The starting design is a 93-residue minibinder that lays two helices, joined by a loop, against the helical small subunit of exodeoxyribonuclease VII from Bacteroidales.

Target sequence: MPRKNNAKNYEEAIAALQEILKQVENNELGIDQLAEKLKEAKTLIAYCKEKLYHTDEEIRKILDSEEK

Starting design: MSKKKKKEKKALKNEDIRKARIRYIRAEIKSAKEFISELEELIESLKEILDSPGYPGSPGRRAIKELLMRFQRLYKTWLEIVEELEKKLKALQ

A model of the two together, with the target as the first chain:
Amino acid sequence: MPRKNNAKNYEEAIAALQEILKQVENNELGIDQLAEKLKEAKTLIAYCKEKLYHTDEEIRKILDSEEK
Amino acid sequence: MSKKKKKEKKALKNEDIRKARIRYIRAEIKSAKEFISELEELIESLKEILDSPGYPGSPGRRAIKELLMRFQRLYKTWLEIVEELEKKLKALQ
């Protein structure tokens, strides 16, 4: 099964964002750890932004390559 | 130790405790406001992703929309937390 690096990395970034949000929602961290986790989340969101743009291009390529 | 001196010593200790509580709560408010500021920037970044043109119905955009709603709810909760901390601080003045 071919695995594109972008698809794998996006799903991992979303899962990491969901985990950070869960930790923050459940108050499992100290308040200064919460701010640091949000800075980590902002980096992941920037990555997701770039990945979504790239994914749109990949979907277009896949649709074009499915000739028949 | 006379009764008057013991009462004065207790009053000084209570003032020290009050000052320590004020300092602690101010630190909590500062940290909470930093968290809220980071949360505001994060929410804006998610909104920018959703506002940009893109492939309609993308599964990735749905996940971003869900995250946005949860972070917005967290933001409202922490605004309330800071408001309560500020009320507690005023009560100690």

The binder's first helix runs along the target from Ile31 to Lys49, mixing hydrophobic contacts with salt bridges from its glutamates. Its second helix covers target residues from Tyr10 to Leu34, and its loop reaches target Ile59. All structures and binding effects described here are computed predictions, not measurements. Each mutant is built from the running best, initially the starting design, and compared with it.

Binder Leu42 sits in the first helix against target Ala41, Lys42 and Ile45, so what does Leu42Tyr do? The mutant is a far poorer predicted binder. It cannot be placed reliably on the target, perhaps because the ring needs more room than this spot offers.

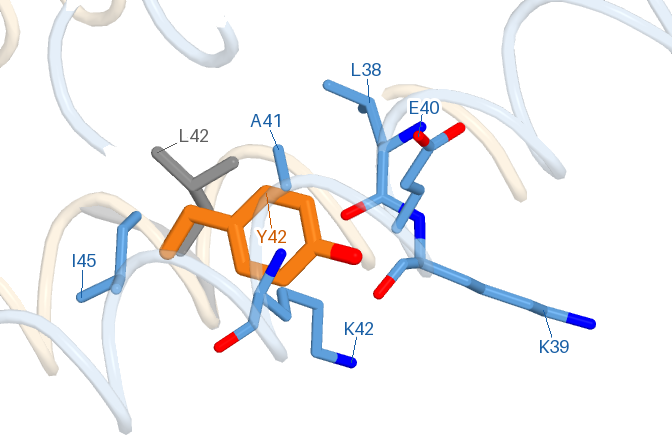
Leu42Tyr overlaid on the earlier pose near target Ala41, Lys42 and Ile45, with the old side chain gray, the new one orange and target residues blue. Throughout, dashed lines are the polar contacts of just the one model drawn; the text counts only contacts that most of the models share.

What about Phe35Val, Glu38Gln and Arg70Trp together? Binder Phe35 touches target Val24, Leu34 and Leu38, while binder Glu38 and Arg70 form salt bridges with target Lys42 and Glu25. A far poorer predicted binder results. The valine falls short of target Val24 and both bridges vanish, though the tryptophan still lies against target Leu21 and Glu25. Any of these losses could contribute.

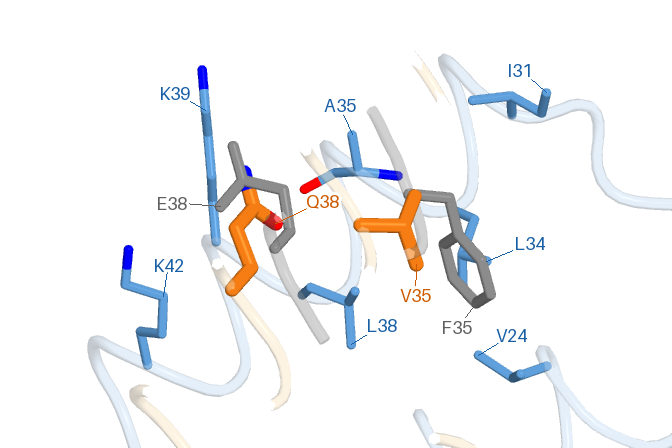
Phe35Val and Glu38Gln near target Val24, Leu34, Leu38 and Lys42.

Can Pro53Asp matter, when this loop proline has no lasting contact with the target? It gives a better predicted binder and becomes the running best. The aspartate also stays clear of the target, but binder Arg61 now meets target Leu52. Freeing the backbone from proline's ring may let the loop settle differently.

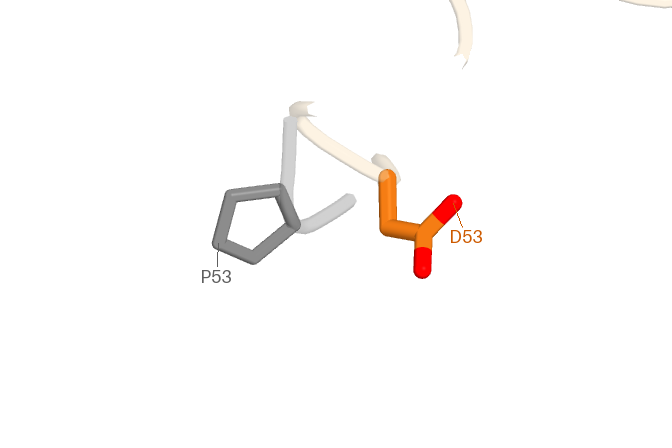
Pro53Asp, with the old binder overlaid on the new pose and no target residue near enough to draw.

Binder Ser45 grazes target Ile45, binder Ile49 rests against target Lys49, and binder Trp78 covers target Ile31 and Leu34. How do Ser45Phe, Ile49Gln and Trp78Val fare? This mutant is a much poorer predicted binder, with no dependable placement. Crowding at one site or lost hydrophobic cover at the others could be responsible.

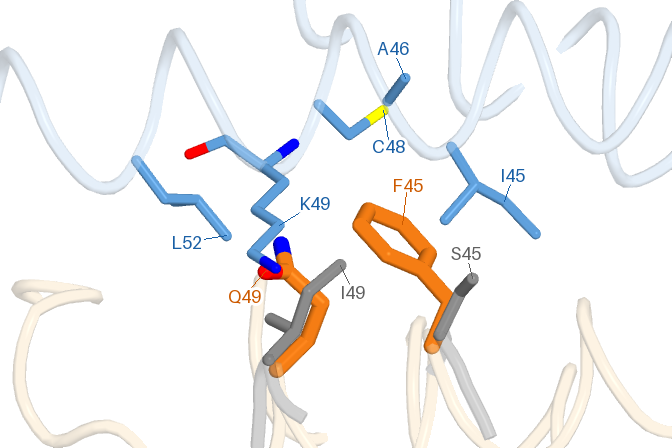
Ser45Phe and Ile49Gln overlaid on the earlier pose near target Ile45, Cys48 and Lys49.

What follows from Tyr55Trp, Gly60Tyr and Arg61Lys, around the loop? Binder Tyr55 touches target Ile59 and Leu63, binder Gly60 makes a backbone hydrogen bond to target Tyr10, and binder Arg61 touches target Leu52 and pairs with target Asp56. The combination is a poorer predicted binder. The new tyrosine keeps the hydrogen bond and leans on target Tyr10 and Leu52, but the tryptophan misses target Leu63 and the lysine loses both partners. These losses may outweigh the gain.

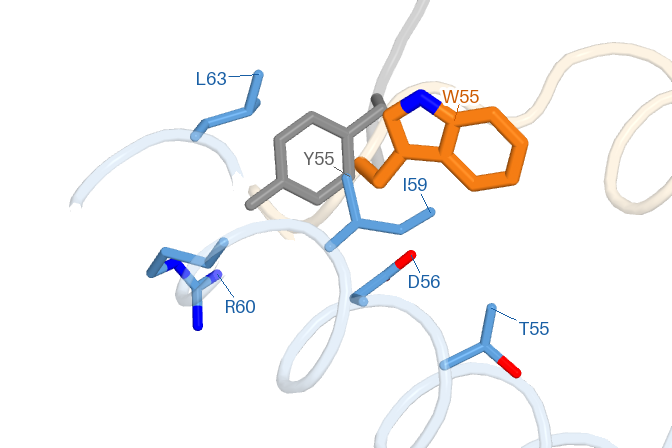
Tyr55Trp near target Ile59 and Leu63.

How about Leu42Trp, Arg61Ala and Leu74Ser? Binder Leu42 touches target Lys42 and Ile45, binder Arg61 reaches target Leu52 and Asp56, and binder Leu74 meets target Val24 and Glu25. Together they make a far poorer predicted binder, whose position is uncertain. Another ring at binder position 42 is a suspect, though the other changes may share the cost.

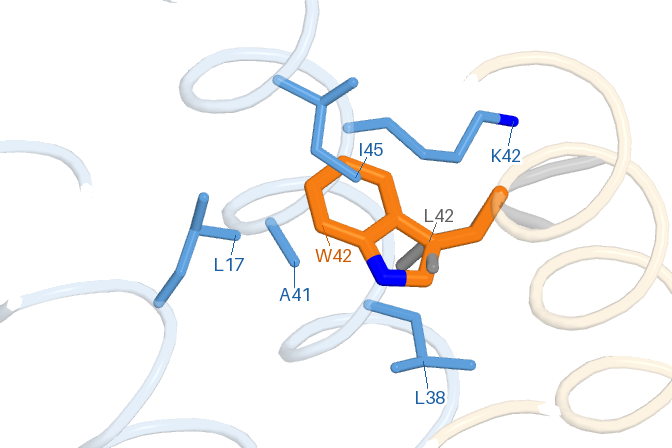
Leu42Trp overlaid on the earlier pose near target Leu38, Ala41, Lys42 and Ile45.

Binder Lys10 lies away from the interface, binder Leu39 touches target Leu38, and binder Leu74 still meets target Val24 and Glu25. What do Lys10His, Leu39Tyr and Leu74Gly bring? The mutant is a better predicted binder, and all three changes join the running best. The tyrosine stays against target Leu38, while neither the histidine nor the glycine keeps hold of the target. Binder Phe35 trades target Val24 for Ile31 and Ala35, and binder Leu42 gains target Ala41, although binder Ser31 and Arg61 lose contacts. This repacking may explain the gain, but no single change can be credited.

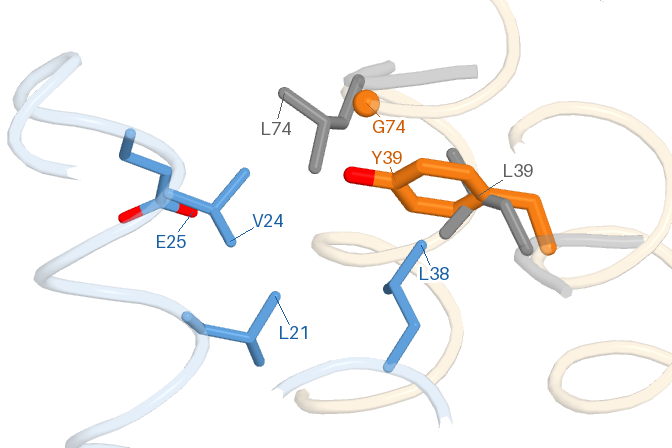
Leu39Tyr and Leu74Gly near target Leu21, Val24, Glu25 and Leu38.

In the second helix, binder Arg61 pairs with target Asp56, binder Ala63 touches target Ile14, and binder Leu67 spans target Leu17, Gln18 and Leu21. Where do Arg61Lys, Ala63Met and Leu67Ser lead? They yield a poorer predicted binder. The methionine reaches target Gln18, and the serine and binder Arg70 hydrogen-bond to it. That apparently cannot repay the lost salt bridge and leucine contacts.

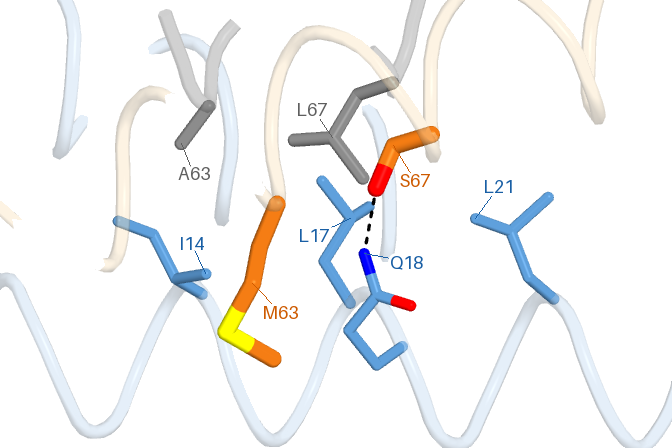
Leu67Ser and Ala63Met near target Ile14, Leu17, Gln18 and Leu21.

What happens with Phe71Leu, where the binder's ring lies against target Leu17, Leu21 and Ala41? The result is a far poorer predicted binder. Leucine retains only target Leu21, and binder Phe35 loses target Ile31. The ring's reach across the target's helices seems to matter, beyond simply being hydrophobic.

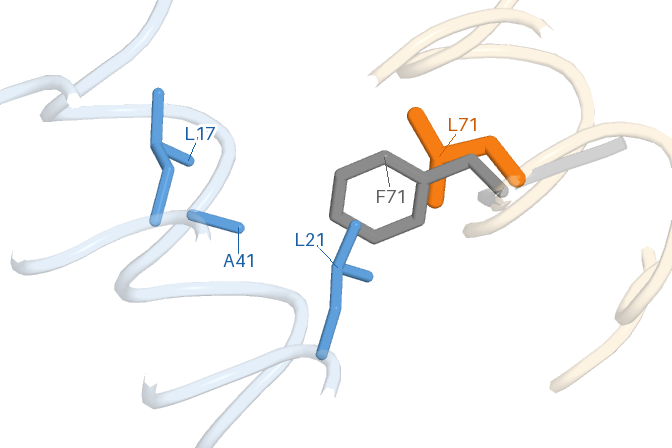
Phe71Leu near target Leu17, Leu21 and Ala41.

And Phe35Val, Leu42Tyr and Phe71Val? These binder residues cover the target's hydrophobic strip from Ile31 to Ile45, along with its Leu17 and Leu21. The mutant is a much poorer predicted binder and finds no reliable fit. That agrees with the earlier single changes at binder positions 42 and 71, leaving the share of Phe35Val unknown.

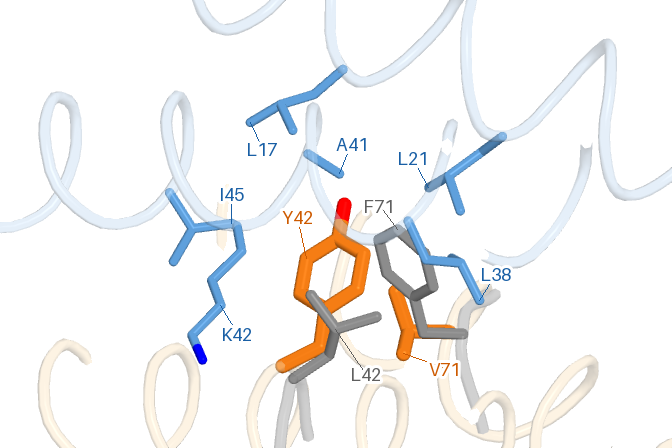
Leu42Tyr and Phe71Val near target Leu17, Leu21, Leu38, Ala41 and Ile45.

Binder Ile64 only brushes target Tyr10, Ile14, Cys48 and Leu52, so how does Ile64Met do? It is a poorer predicted binder. Methionine actually sits more closely against target Tyr10, Ile14 and Cys48, so the contacts do not explain the result.

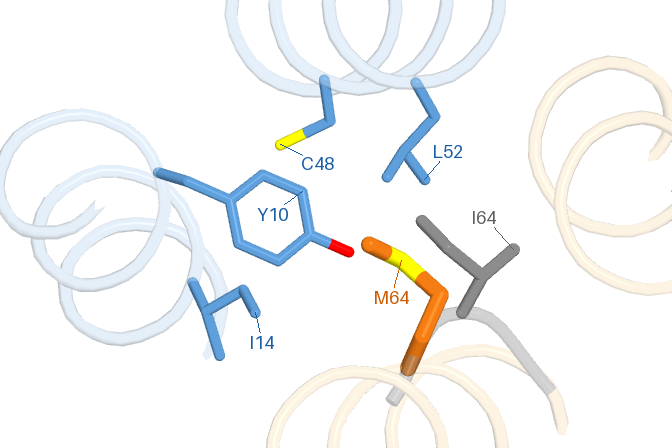
Ile64Met near target Tyr10, Ile14, Cys48 and Leu52.

What of Phe35Leu, Ile49Gln and Arg70Leu? Binder Phe35 covers target Ile31, Leu34, Ala35 and Leu38, binder Ile49 touches target Lys49, and binder Arg70 touches target Leu21 while pairing with target Glu25. This mutant is a poorer predicted binder. It docks differently, with binder Leu35 at target Ala41, Lys42 and Ile45, binder Gln49 near target Asp56, and binder Leu70 at target Ile14 and Gln18. The original residues may help keep the helices in register.

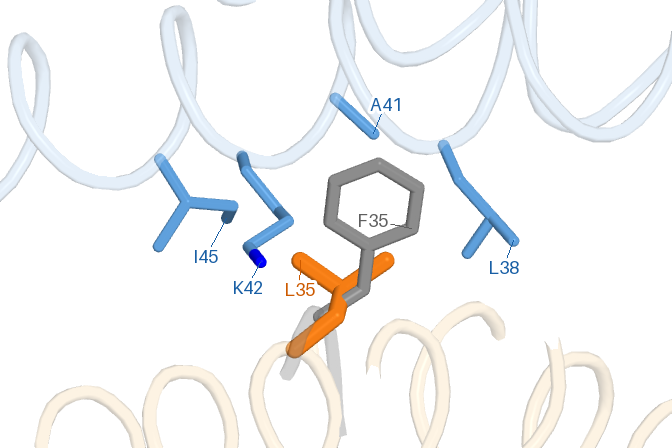
Phe35Leu, with the old binder overlaid on the new pose, near target Leu38, Ala41, Lys42 and Ile45.

Does Lys87Gly have an effect, given that this second-helix lysine has no regular partner on the target? The mutant is an about equally good predicted binder and is not carried forward. Glycine makes no lasting contact either, which probably explains the tolerance.

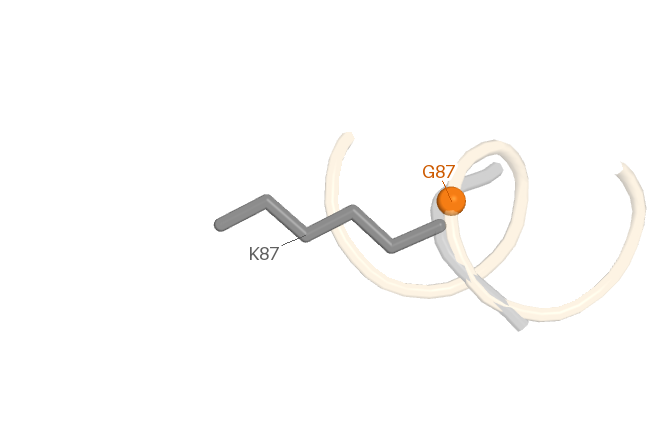
Lys87Gly, with no target residue near enough to draw.

Binder Tyr39 rests against target Leu38, so what comes of Tyr39Ser? A poorer predicted binder emerges. Serine only skims that leucine, binder Phe35 slips back from target Ile31 and Ala35 to Val24, and binder Phe71 loses target Leu17. A large side chain here appears to support its neighbors' fit.

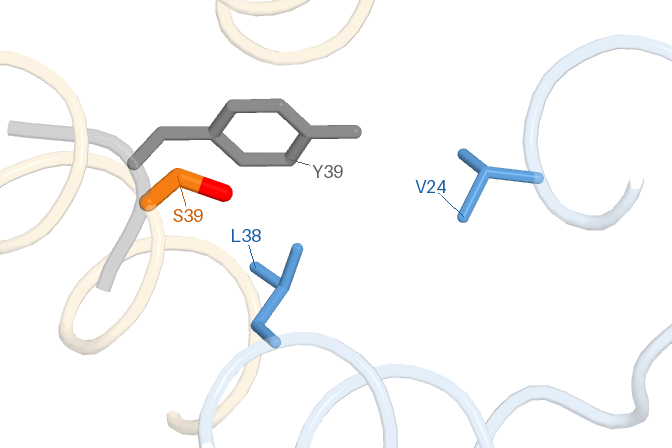
Tyr39Ser near target Val24 and Leu38.

What about Leu42Ala, at a binder residue now touching target Leu38, Ala41, Lys42 and Ile45? As a predicted binder it is roughly level with the running best, which stays in place. Alanine makes only faint contact with target Lys42 and Ile45. Set beside the tyrosine result, this suggests that avoiding excess bulk matters more here than filling the space.

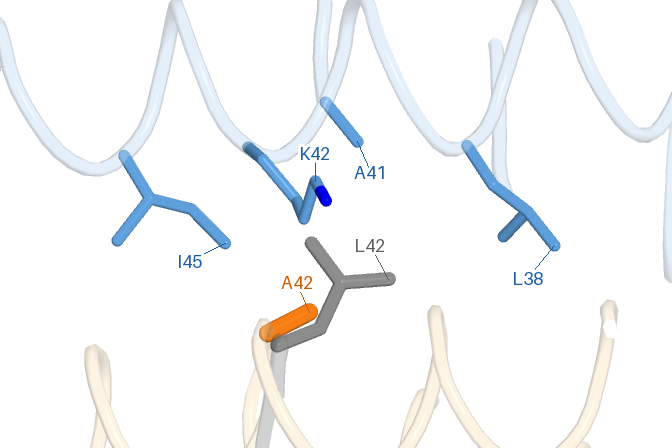
Leu42Ala near target Leu38, Ala41, Lys42 and Ile45.

Binder Leu46 touches target Ile45, binder Leu67 spans target Leu17, Gln18 and Leu21, and binder Glu83 is off the interface. How do Leu46Thr, Leu67Ile and Glu83Val compare? They give a comparable predicted binder and are not kept. Isoleucine preserves the leucine's partners, and the valine stays off the interface. The threonine and binder Leu42 draw back from target Ile45, but binder Phe71 shifts there from target Leu17, perhaps compensating.

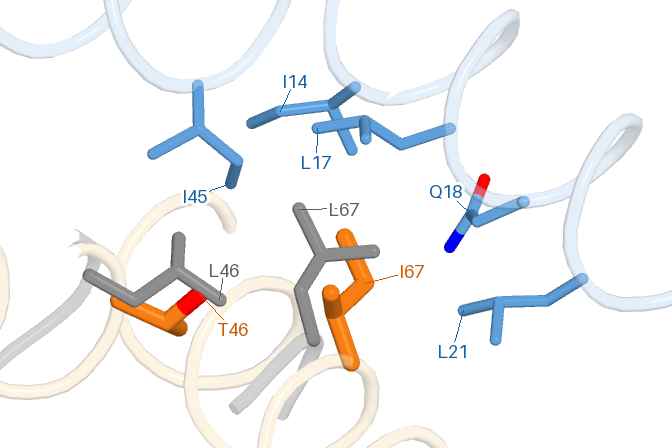
Leu67Ile and Leu46Thr near target Leu17, Gln18, Leu21 and Ile45.

What does Arg70Leu do alone, replacing the binder's contact with target Leu21 and salt bridge to target Glu25? It makes a far poorer predicted binder, with no trustworthy placement. Leucine cannot pair with glutamate, so the charge likely helps position this helix.

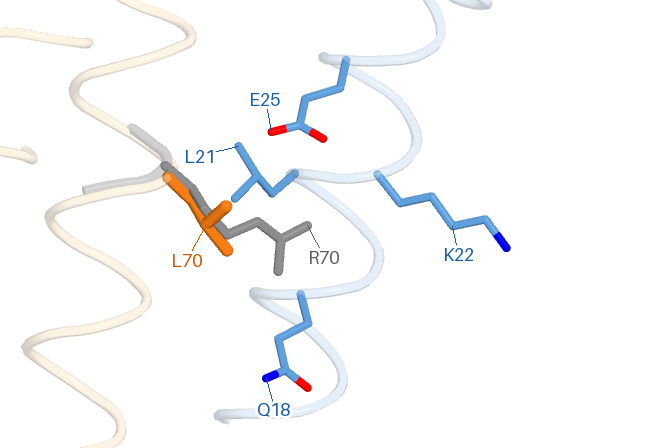
Arg70Leu near target Leu21 and Glu25.

And Leu67Ser by itself, where the binder's leucine lies across target Leu17, Gln18 and Leu21? The mutant is a poorer predicted binder. Serine hardly reaches those residues. Since isoleucine was tolerated in combination, this site seems to need hydrophobic bulk.

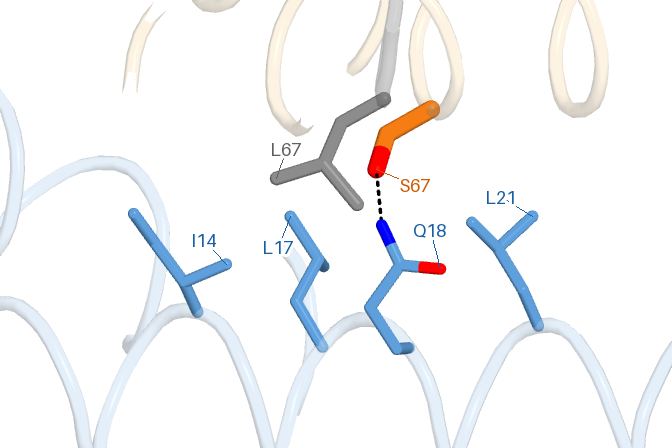
Leu67Ser near target Leu17, Gln18 and Leu21.

The best design overall carries Lys10His, Leu39Tyr, Pro53Asp and Leu74Gly. It is a far better predicted binder than the starting design, and its interface is modelled with confidence.

Final design: MSKKKKKEKHALKNEDIRKARIRYIRAEIKSAKEFISEYEELIESLKEILDSDGYPGSPGRRAIKELLMRFQRGYKTWLEIVEELEKKLKALQ

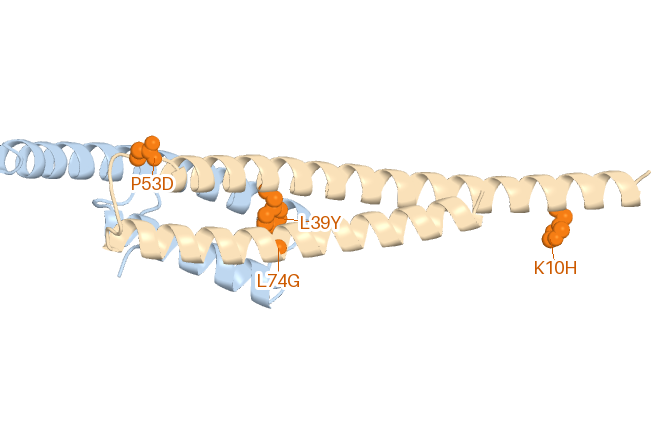
The final complex, with the target pale blue, the binder pale orange and side chains that differ from the start as orange spheres.

For this target, the predictions favor hydrophobic cover held in place by charge pairs. The clearest binder preferences are phenylalanine at 71, reaching target Leu17, Leu21 and Ala41, and arginine at 70, facing target Glu25. They also favor leucine or isoleucine at 67, a large residue such as tyrosine at 39, and leucine or alanine at 42. Aspartate outperforms proline at loop position 53, and isoleucine outperforms methionine at 64.

Binder Phe35, Trp78 and Arg61 look worth keeping, though they were changed only in combinations. The binder's glutamates at 38, 41 and 48 complement target Lys42 and Lys49, but were never tested singly. The predictions argue against a bulky ring at binder position 42, serine at 39 or 67, a smaller side chain at 71, and loss of the positive charge at 70.